Biochemist: The target is alpha-ribazole phosphatase from Flammeovirga, and the binder is an 81-residue minibinder.

The target sequence is: MEVYLVRHTAVDVEKGICYGQTDVALKEEKEVAFERIKAQLPTTIDFLISSPLSRCTQLSTFLTDNFTTDPRLMECNFGDWEMMAWDDIPRDAMDTWGNDFVYQAPPNGESLHQVYQRVFDVHKELIKLPHANVVIIAHASVVRIFHHIYQNIPLENIFDVKVDYGQVFSFASTK

The starting binder sequence is: SEEEEDRRLMRRALKRFLRGELIYPQVHYIVDDGMLSDKQYEVFLKFMKDRQERRRRGEKLSEEEVEEIVEDIMELLDEVQ

Co-folded model of the target and the binder:
Amino acid sequence: MEVYLVRHTAVDVEKGICYGQTDVALKEEKEVAFERIKAQLPTTIDFLISSPLSRCTQLSTFLTDNFTTDPRLMECNFGDWEMMAWDDIPRDAMDTWGNDFVYQAPPNGESLHQVYQRVFDVHKELIKLPHANVVIIAHASVVRIFHHIYQNIPLENIFDVKVDYGQVFSFASTK
Amino acid sequence: SEEEEDRRLMRRALKRFLRGELIYPQVHYIVDDGMLSDKQYEVFLKFMKDRQERRRRGEKLSEEEVEEIVEDIMELLDEVQ
């Protein structure tokens, strides 16, 4: 099975803002990026599964008439920090999280390990399906977790993986 | 310009990081908004990991040292485009 991971295209949010699961809009010039993404995917998509956030479902709707949404593919929940500038997050909260962001969560949010658990559950279900390819439309943290799963990058080193807007990644799964 | 604004945001984040006001993941998320090429990202990661290790070992920096280090990394990033 070929597994394709796609990060949504650029968002209409000021740079340096933490947005997480907040349902933010895509930038208007998205159509050129959508066509470039489509050109990197299989001509026939056997199964497309998407984060339910609109920045993902807009791309998914462009790619196919029939796709599934799964909330387990949403971006990390940054909780109380969402829509704050990263620069403005209080230092004491940031110290707790930043010293162990794999297992510590933002206030009312998720740790990276919690995101891993829900994304890994989706992965286990997908690899059992009788499809030649699967396309996953999601977010930066989800793409990074798939690099952990397929390339053994430790969760604490997940930022070693650069994930651009609209970037397409592929992995080969042996059922 | 957008490039000049990206540079301002990055300089500010790097200075605050070296002063101990920001932590590694916070700076990473600030720059992870399309500010760096693939080659620049490799340079950035190496710099950040080295600085994080020095900070763990108790490195203290003067304001003059912070300014010098930030200008050095900004020049290096500009060179590897």

What does the site look like?

Structural biologist: It is built mostly from helices and loops. The target offers aromatic residues, including Trp86, Trp97 and Phe159, along with charged ones such as Lys15, Asp87 and Lys162. All the structures and binding changes here are computed predictions rather than experimental observations.

Biochemist: Is the Y29V candidate worse at binding than the starting design?

Structural biologist: No, it is predicted to be equivalent. Binder Tyr29, in helix 2, rests against target Phe78, Trp86, Trp97 and Phe159. Valine reaches only Trp86 and Phe159, and some neighbouring packing is lost, while binder Glu2 gains a salt bridge to target Lys27. A smaller hydrophobic group seems adequate here. The starting design remains the current lead.

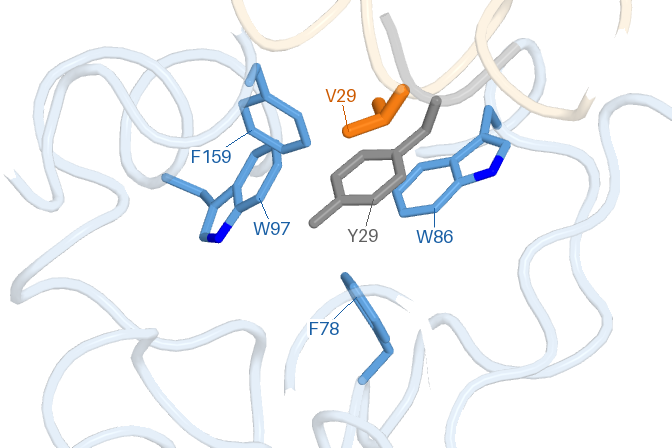
Y29V beside target Phe78, Trp86, Trp97 and Phe159, with the old side chain gray, the new one orange and target residues blue. These views use one predicted model apiece and draw its polar contacts as dashes; the text counts only contacts that most of the models share.

Biochemist: Could you say whether I23Y is a favourable swap?

Structural biologist: Yes, it is predicted to be favourable. Binder Ile23, in the loop before helix 2, touches target Met94 and Gly98. Tyrosine keeps both, extends to Asp95 and Asn99, and hydrogen-bonds to Asp95. Its broad ring probably helps by covering more of that target helix, though binder Asp32 and Asp33 also gain hydrogen bonds. This candidate becomes the current lead.

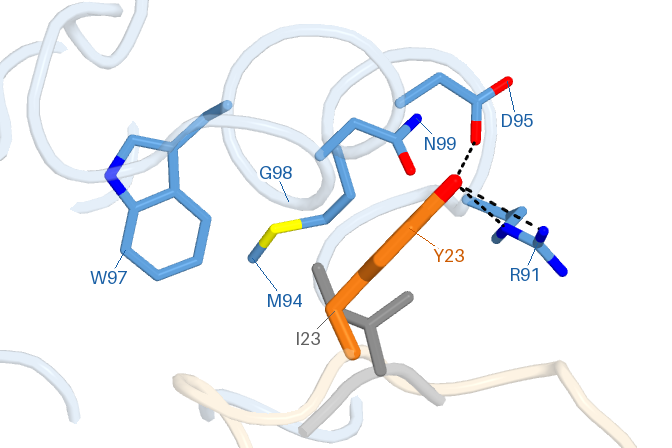
I23Y with target Met94, Asp95, Gly98 and Asn99.

Biochemist: Is D33Q tolerated without loss of affinity?

Structural biologist: Yes, with predicted affinity about unchanged. The binder's loop residue Asp33 lies against target Lys15 and hydrogen-bonds to Lys15, Tyr165 and the Gly16 backbone. Glutamine stays against Lys15 but bonds to the backbones of Gly16 and Ile17. One polar arrangement apparently substitutes for another, and the swap is not kept.

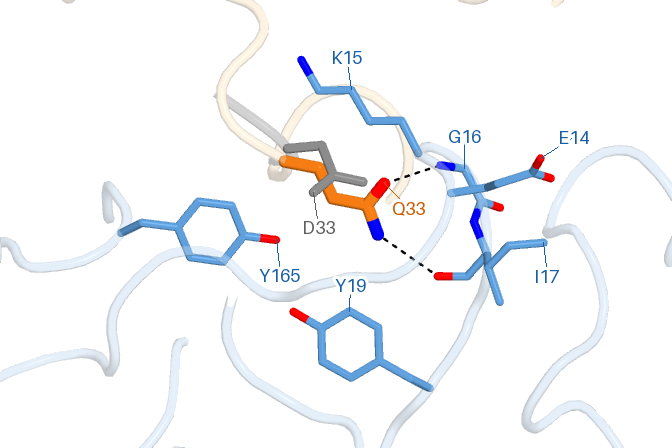
D33Q with target Lys15, Gly16, Ile17 and Tyr165.

Biochemist: Does R16K impair binding?

Structural biologist: No, modelled binding is left intact. Binder Arg16, in helix 1, meets target Asp87 through packing, a salt bridge and a hydrogen bond to its backbone. Lysine retains only the hydrogen bond, while binder Tyr24 gains contact with target Phe159. The salt bridge looks dispensable, but with no gain, arginine stays.

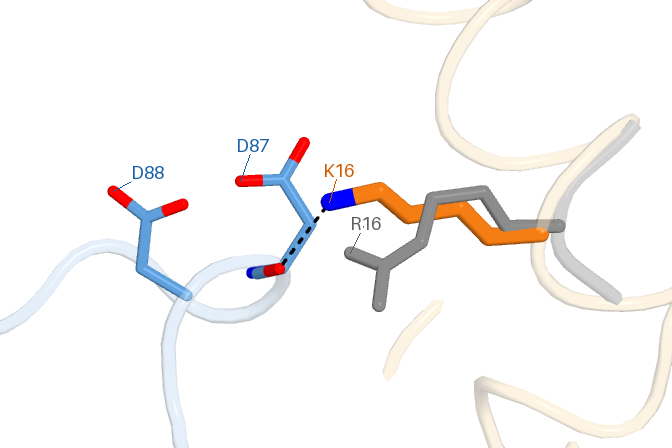
R16K with target Asp87 and Asp88.

Biochemist: Does the R12K candidate bind less well than the current lead?

Structural biologist: No, the two are computed to be about equal. Binder Arg12, also in helix 1, touches target Asp87 and forms a salt bridge with it. Lysine does both too, so either positive side chain seems to suit this acidic spot. The current lead is unchanged.

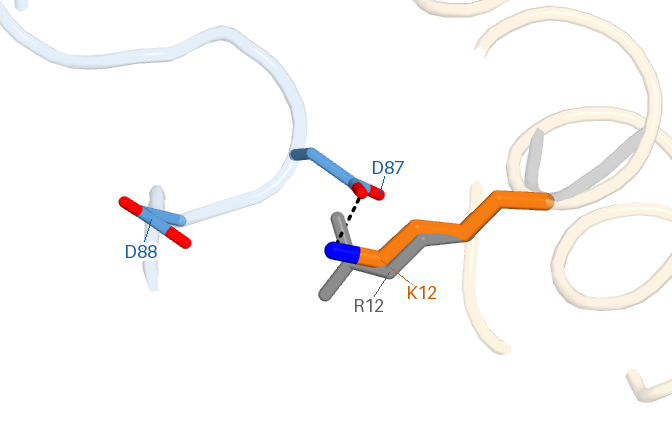
R12K with target Asp87 and Asp88.

Biochemist: Would R16F be a favourable change?

Structural biologist: It is predicted to be neutral, neither helpful nor harmful. Phenylalanine still leans on target Asp87 but cannot make arginine's salt bridge or hydrogen bond. Binder Tyr24 again picks up target Phe159, which may compensate. Position 16 appears not to require a charge, and the swap is set aside.

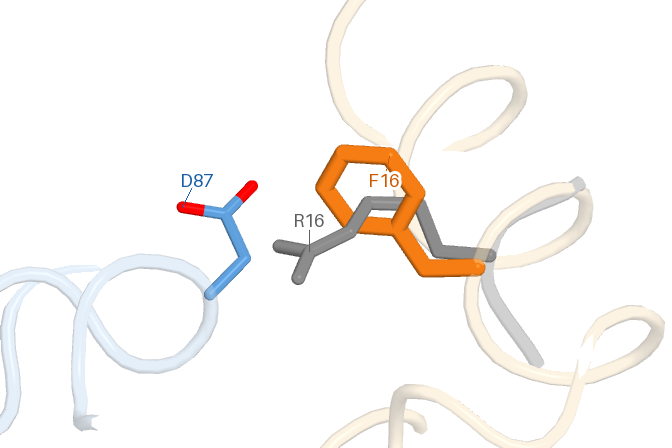
R16F with target Asp87.

Biochemist: Can the binder take G34K without losing affinity?

Structural biologist: Yes, its expected affinity holds steady. Gly34, in the binder loop after helix 2, only grazes target Lys15. Lysine reaches target Asp164, while the backbone of binder Asp32 loses a hydrogen bond to target Arg7. The opposite charges look well matched, but no salt bridge appears, and glycine is retained.

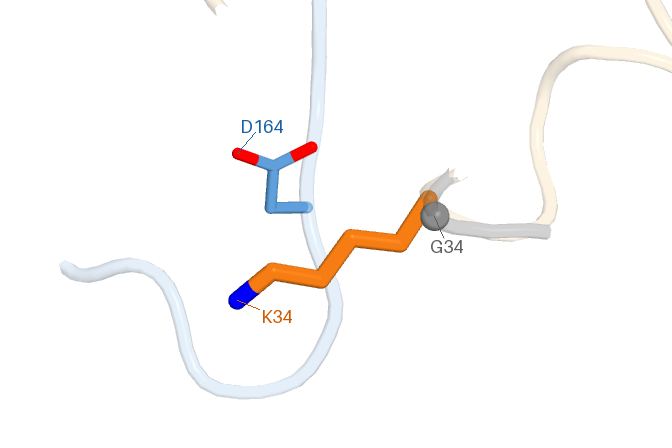
G34K with target Asp164.

Biochemist: Does D38E weaken binding?

Structural biologist: No, binding is predicted to be preserved. Binder Asp38, in helix 3, forms a salt bridge with target Lys162 but also sits near the negative Asp164. The longer glutamate loses the bridge and remains near that like charge. The contacts don't explain why this costs nothing. The current lead keeps aspartate.

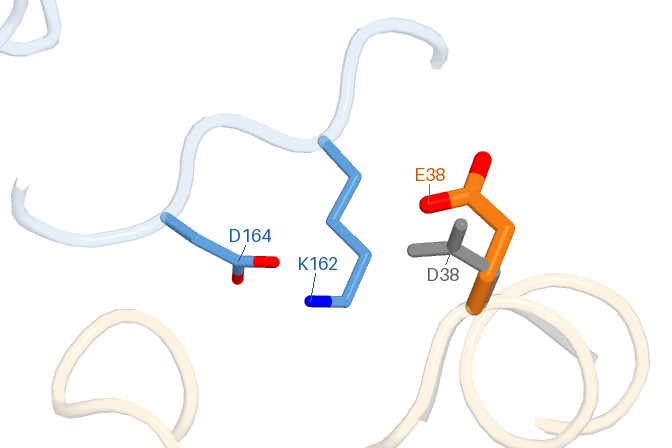
D38E with target Lys162 and Asp164.

Biochemist: Is the Y29D candidate worse at binding than the current lead?

Structural biologist: Yes, it is predicted to be far worse. Aspartate touches and hydrogen-bonds to target Trp86, but gives up tyrosine's contacts with Phe78, Trp97 and Phe159. Among other shifts, binder Asp32 and Asp33 lose hydrogen bonds, and Asp32 comes close to the like charge of target Asp164.

Valine is tolerated at this position in the starting design, so reduced size alone is an unlikely cause. More probably, a carboxylate sheds water to sit among these aromatic rings and gets too little in return. Tyr29 stays.

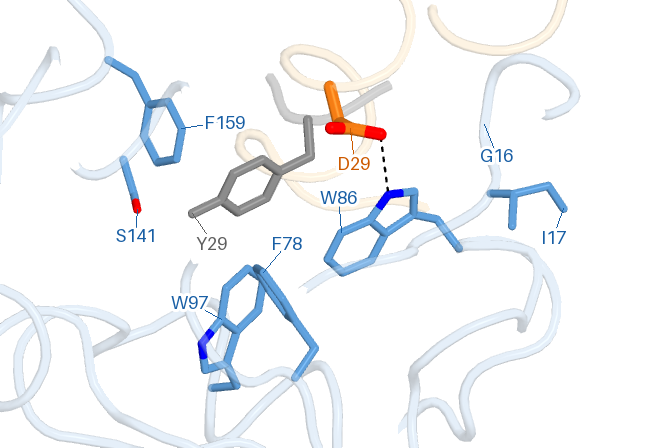
Y29D with target Phe78, Trp86, Trp97 and Phe159.

Biochemist: Is Y23F favourable for binding?

Structural biologist: It comes out neutral in the predictions. Phenylalanine keeps target Met94, Asp95 and Gly98 and adds Arg91, while losing Asn99 and the hydrogen bond to Asp95. Since this swap removes only the hydroxyl, it suggests that the ring accounts for tyrosine's advantage over isoleucine. The current lead continues with Tyr23.

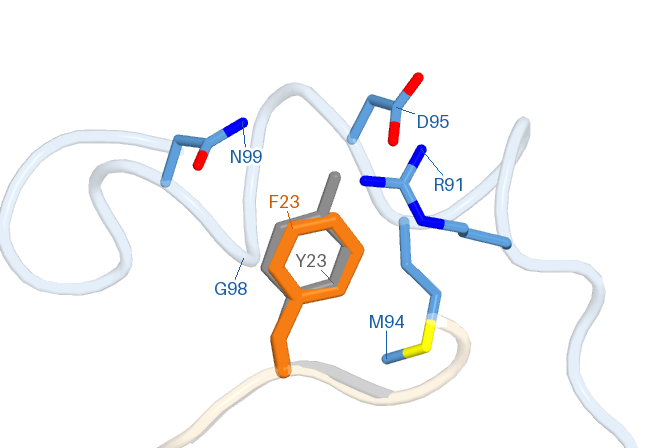
Y23F with target Arg91, Met94, Asp95, Gly98 and Asn99.

Biochemist: Is M35E tolerated with no drop in affinity?

Structural biologist: Yes, computed affinity is much the same. The binder's loop residue Met35 lies against target Lys15, whereas glutamate hardly reaches it despite the opposite charge. Elsewhere, binder Glu2 gains a salt bridge to target Lys27, and binder Asp32 loses its bond to target Arg7. Methionine's contact seems minor, but the swap is not carried forward.

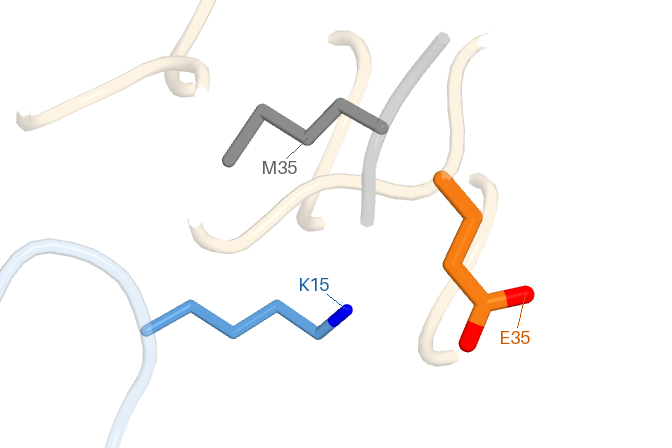
M35E with target Lys15.

Biochemist: Does K49N impair binding to the target?

Structural biologist: No, binding is expected to stay intact. Binder Lys49, in helix 3, forms a salt bridge with target Asp160, which the shorter, uncharged asparagine merely brushes. Such ion pairs often contribute little when water competes for both partners, and that may apply here. Lysine remains.

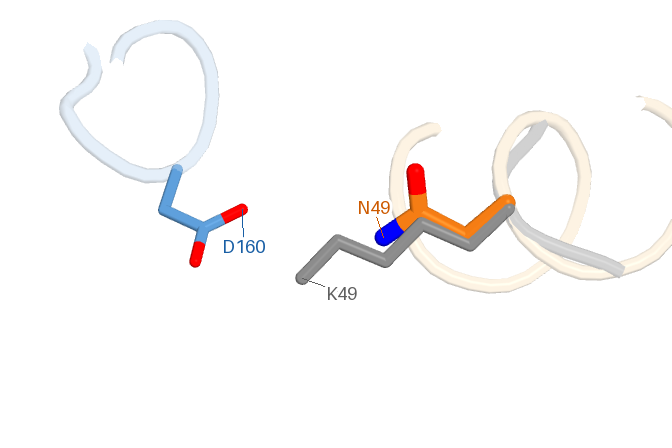
K49N with target Asp160.

Biochemist: Is the I30M candidate a poorer binder than the current lead?

Structural biologist: No, it is modelled as equivalent. Binder Ile30, in helix 2, sits against target Trp86. Methionine preserves that contact and stretches to Asp87. Either hydrophobic side chain seems to serve against the tryptophan, and the extra reach brings no evident benefit, so isoleucine stays.

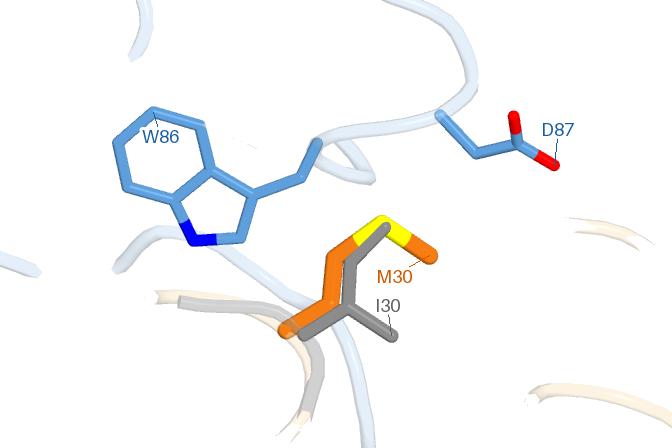
I30M with target Trp86 and Asp87.

Biochemist: Could you say whether H28M favours binding?

Structural biologist: Yes, the prediction is favourable. Binder His28, in helix 2, contacts target Phe159. Methionine does too, and binder Leu45, in helix 3, now joins it against that ring. A flexible, nonpolar side chain may fit phenylalanine better than polar histidine does, though so small a change in contacts leaves the reason uncertain. This candidate becomes the current lead.

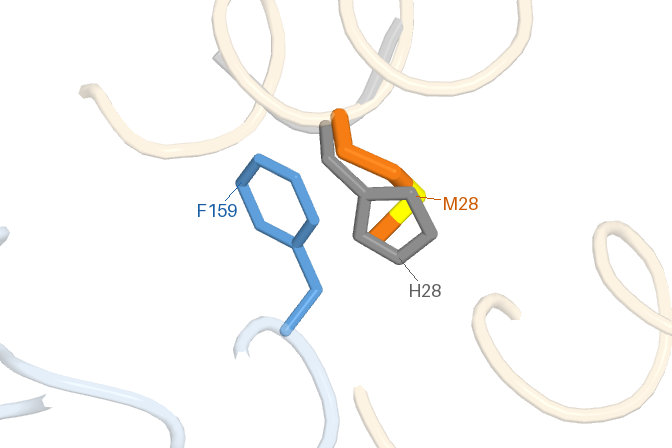
H28M with target Phe159.

Biochemist: With Met28 in place, is R16K tolerated without loss of affinity?

Structural biologist: Yes, predicted affinity is essentially unchanged. As before, lysine keeps the hydrogen bond to the backbone of target Asp87 but loses arginine's packing and salt bridge, while binder Tyr24 gains target Phe159. The current lead keeps Arg16.

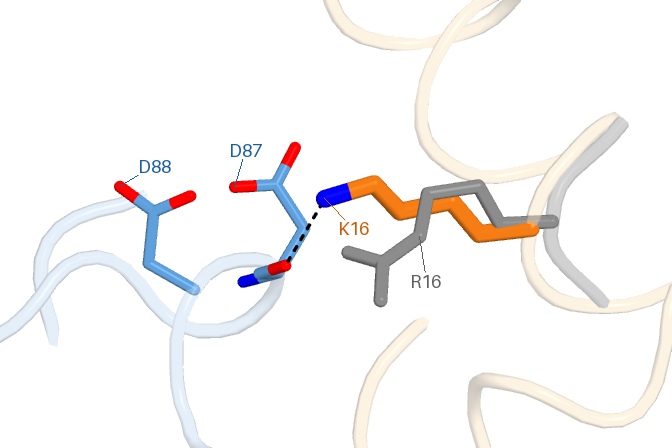
R16K with target Asp87 and Asp88.

Biochemist: Which design is best overall?

Structural biologist: The one carrying I23Y and H28M. It is predicted to bind far better than the starting design, and its interface is modelled with confidence.

Its sequence is: SEEEEDRRLMRRALKRFLRGELYYPQVMYIVDDGMLSDKQYEVFLKFMKDRQERRRRGEKLSEEEVEEIVEDIMELLDEVQ

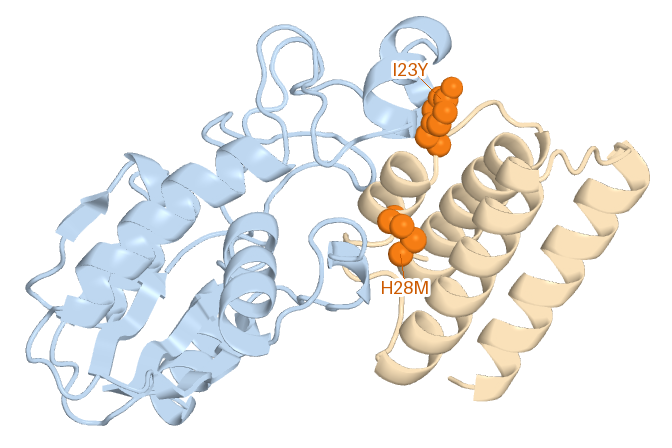
The whole final complex, with the target pale blue, the binder pale orange and the I23Y and H28M side chains as orange spheres.

Biochemist: So what does this target want from a binder?

Structural biologist: The predictions favour hydrophobic packing from binder helix 2 and the loop before it. Position 23 does best with an aromatic ring across the target helix around Met94 and Gly98, and tyrosine and phenylalanine serve about equally. Position 28 prefers methionine to histidine against target Phe159. Position 29 accepts tyrosine or valine against target Trp86 and Phe159, and position 30 accepts isoleucine or methionine beside Trp86.

Around that core, binder positions 12, 16, 33, 34, 35, 38 and 49 each tolerate the swaps tried without improving. Several salt bridges can go individually, though that says nothing about removing them together. What the predictions argue against is aspartate at position 29 and, by inference, any negative charge pushed into the target's aromatic cluster.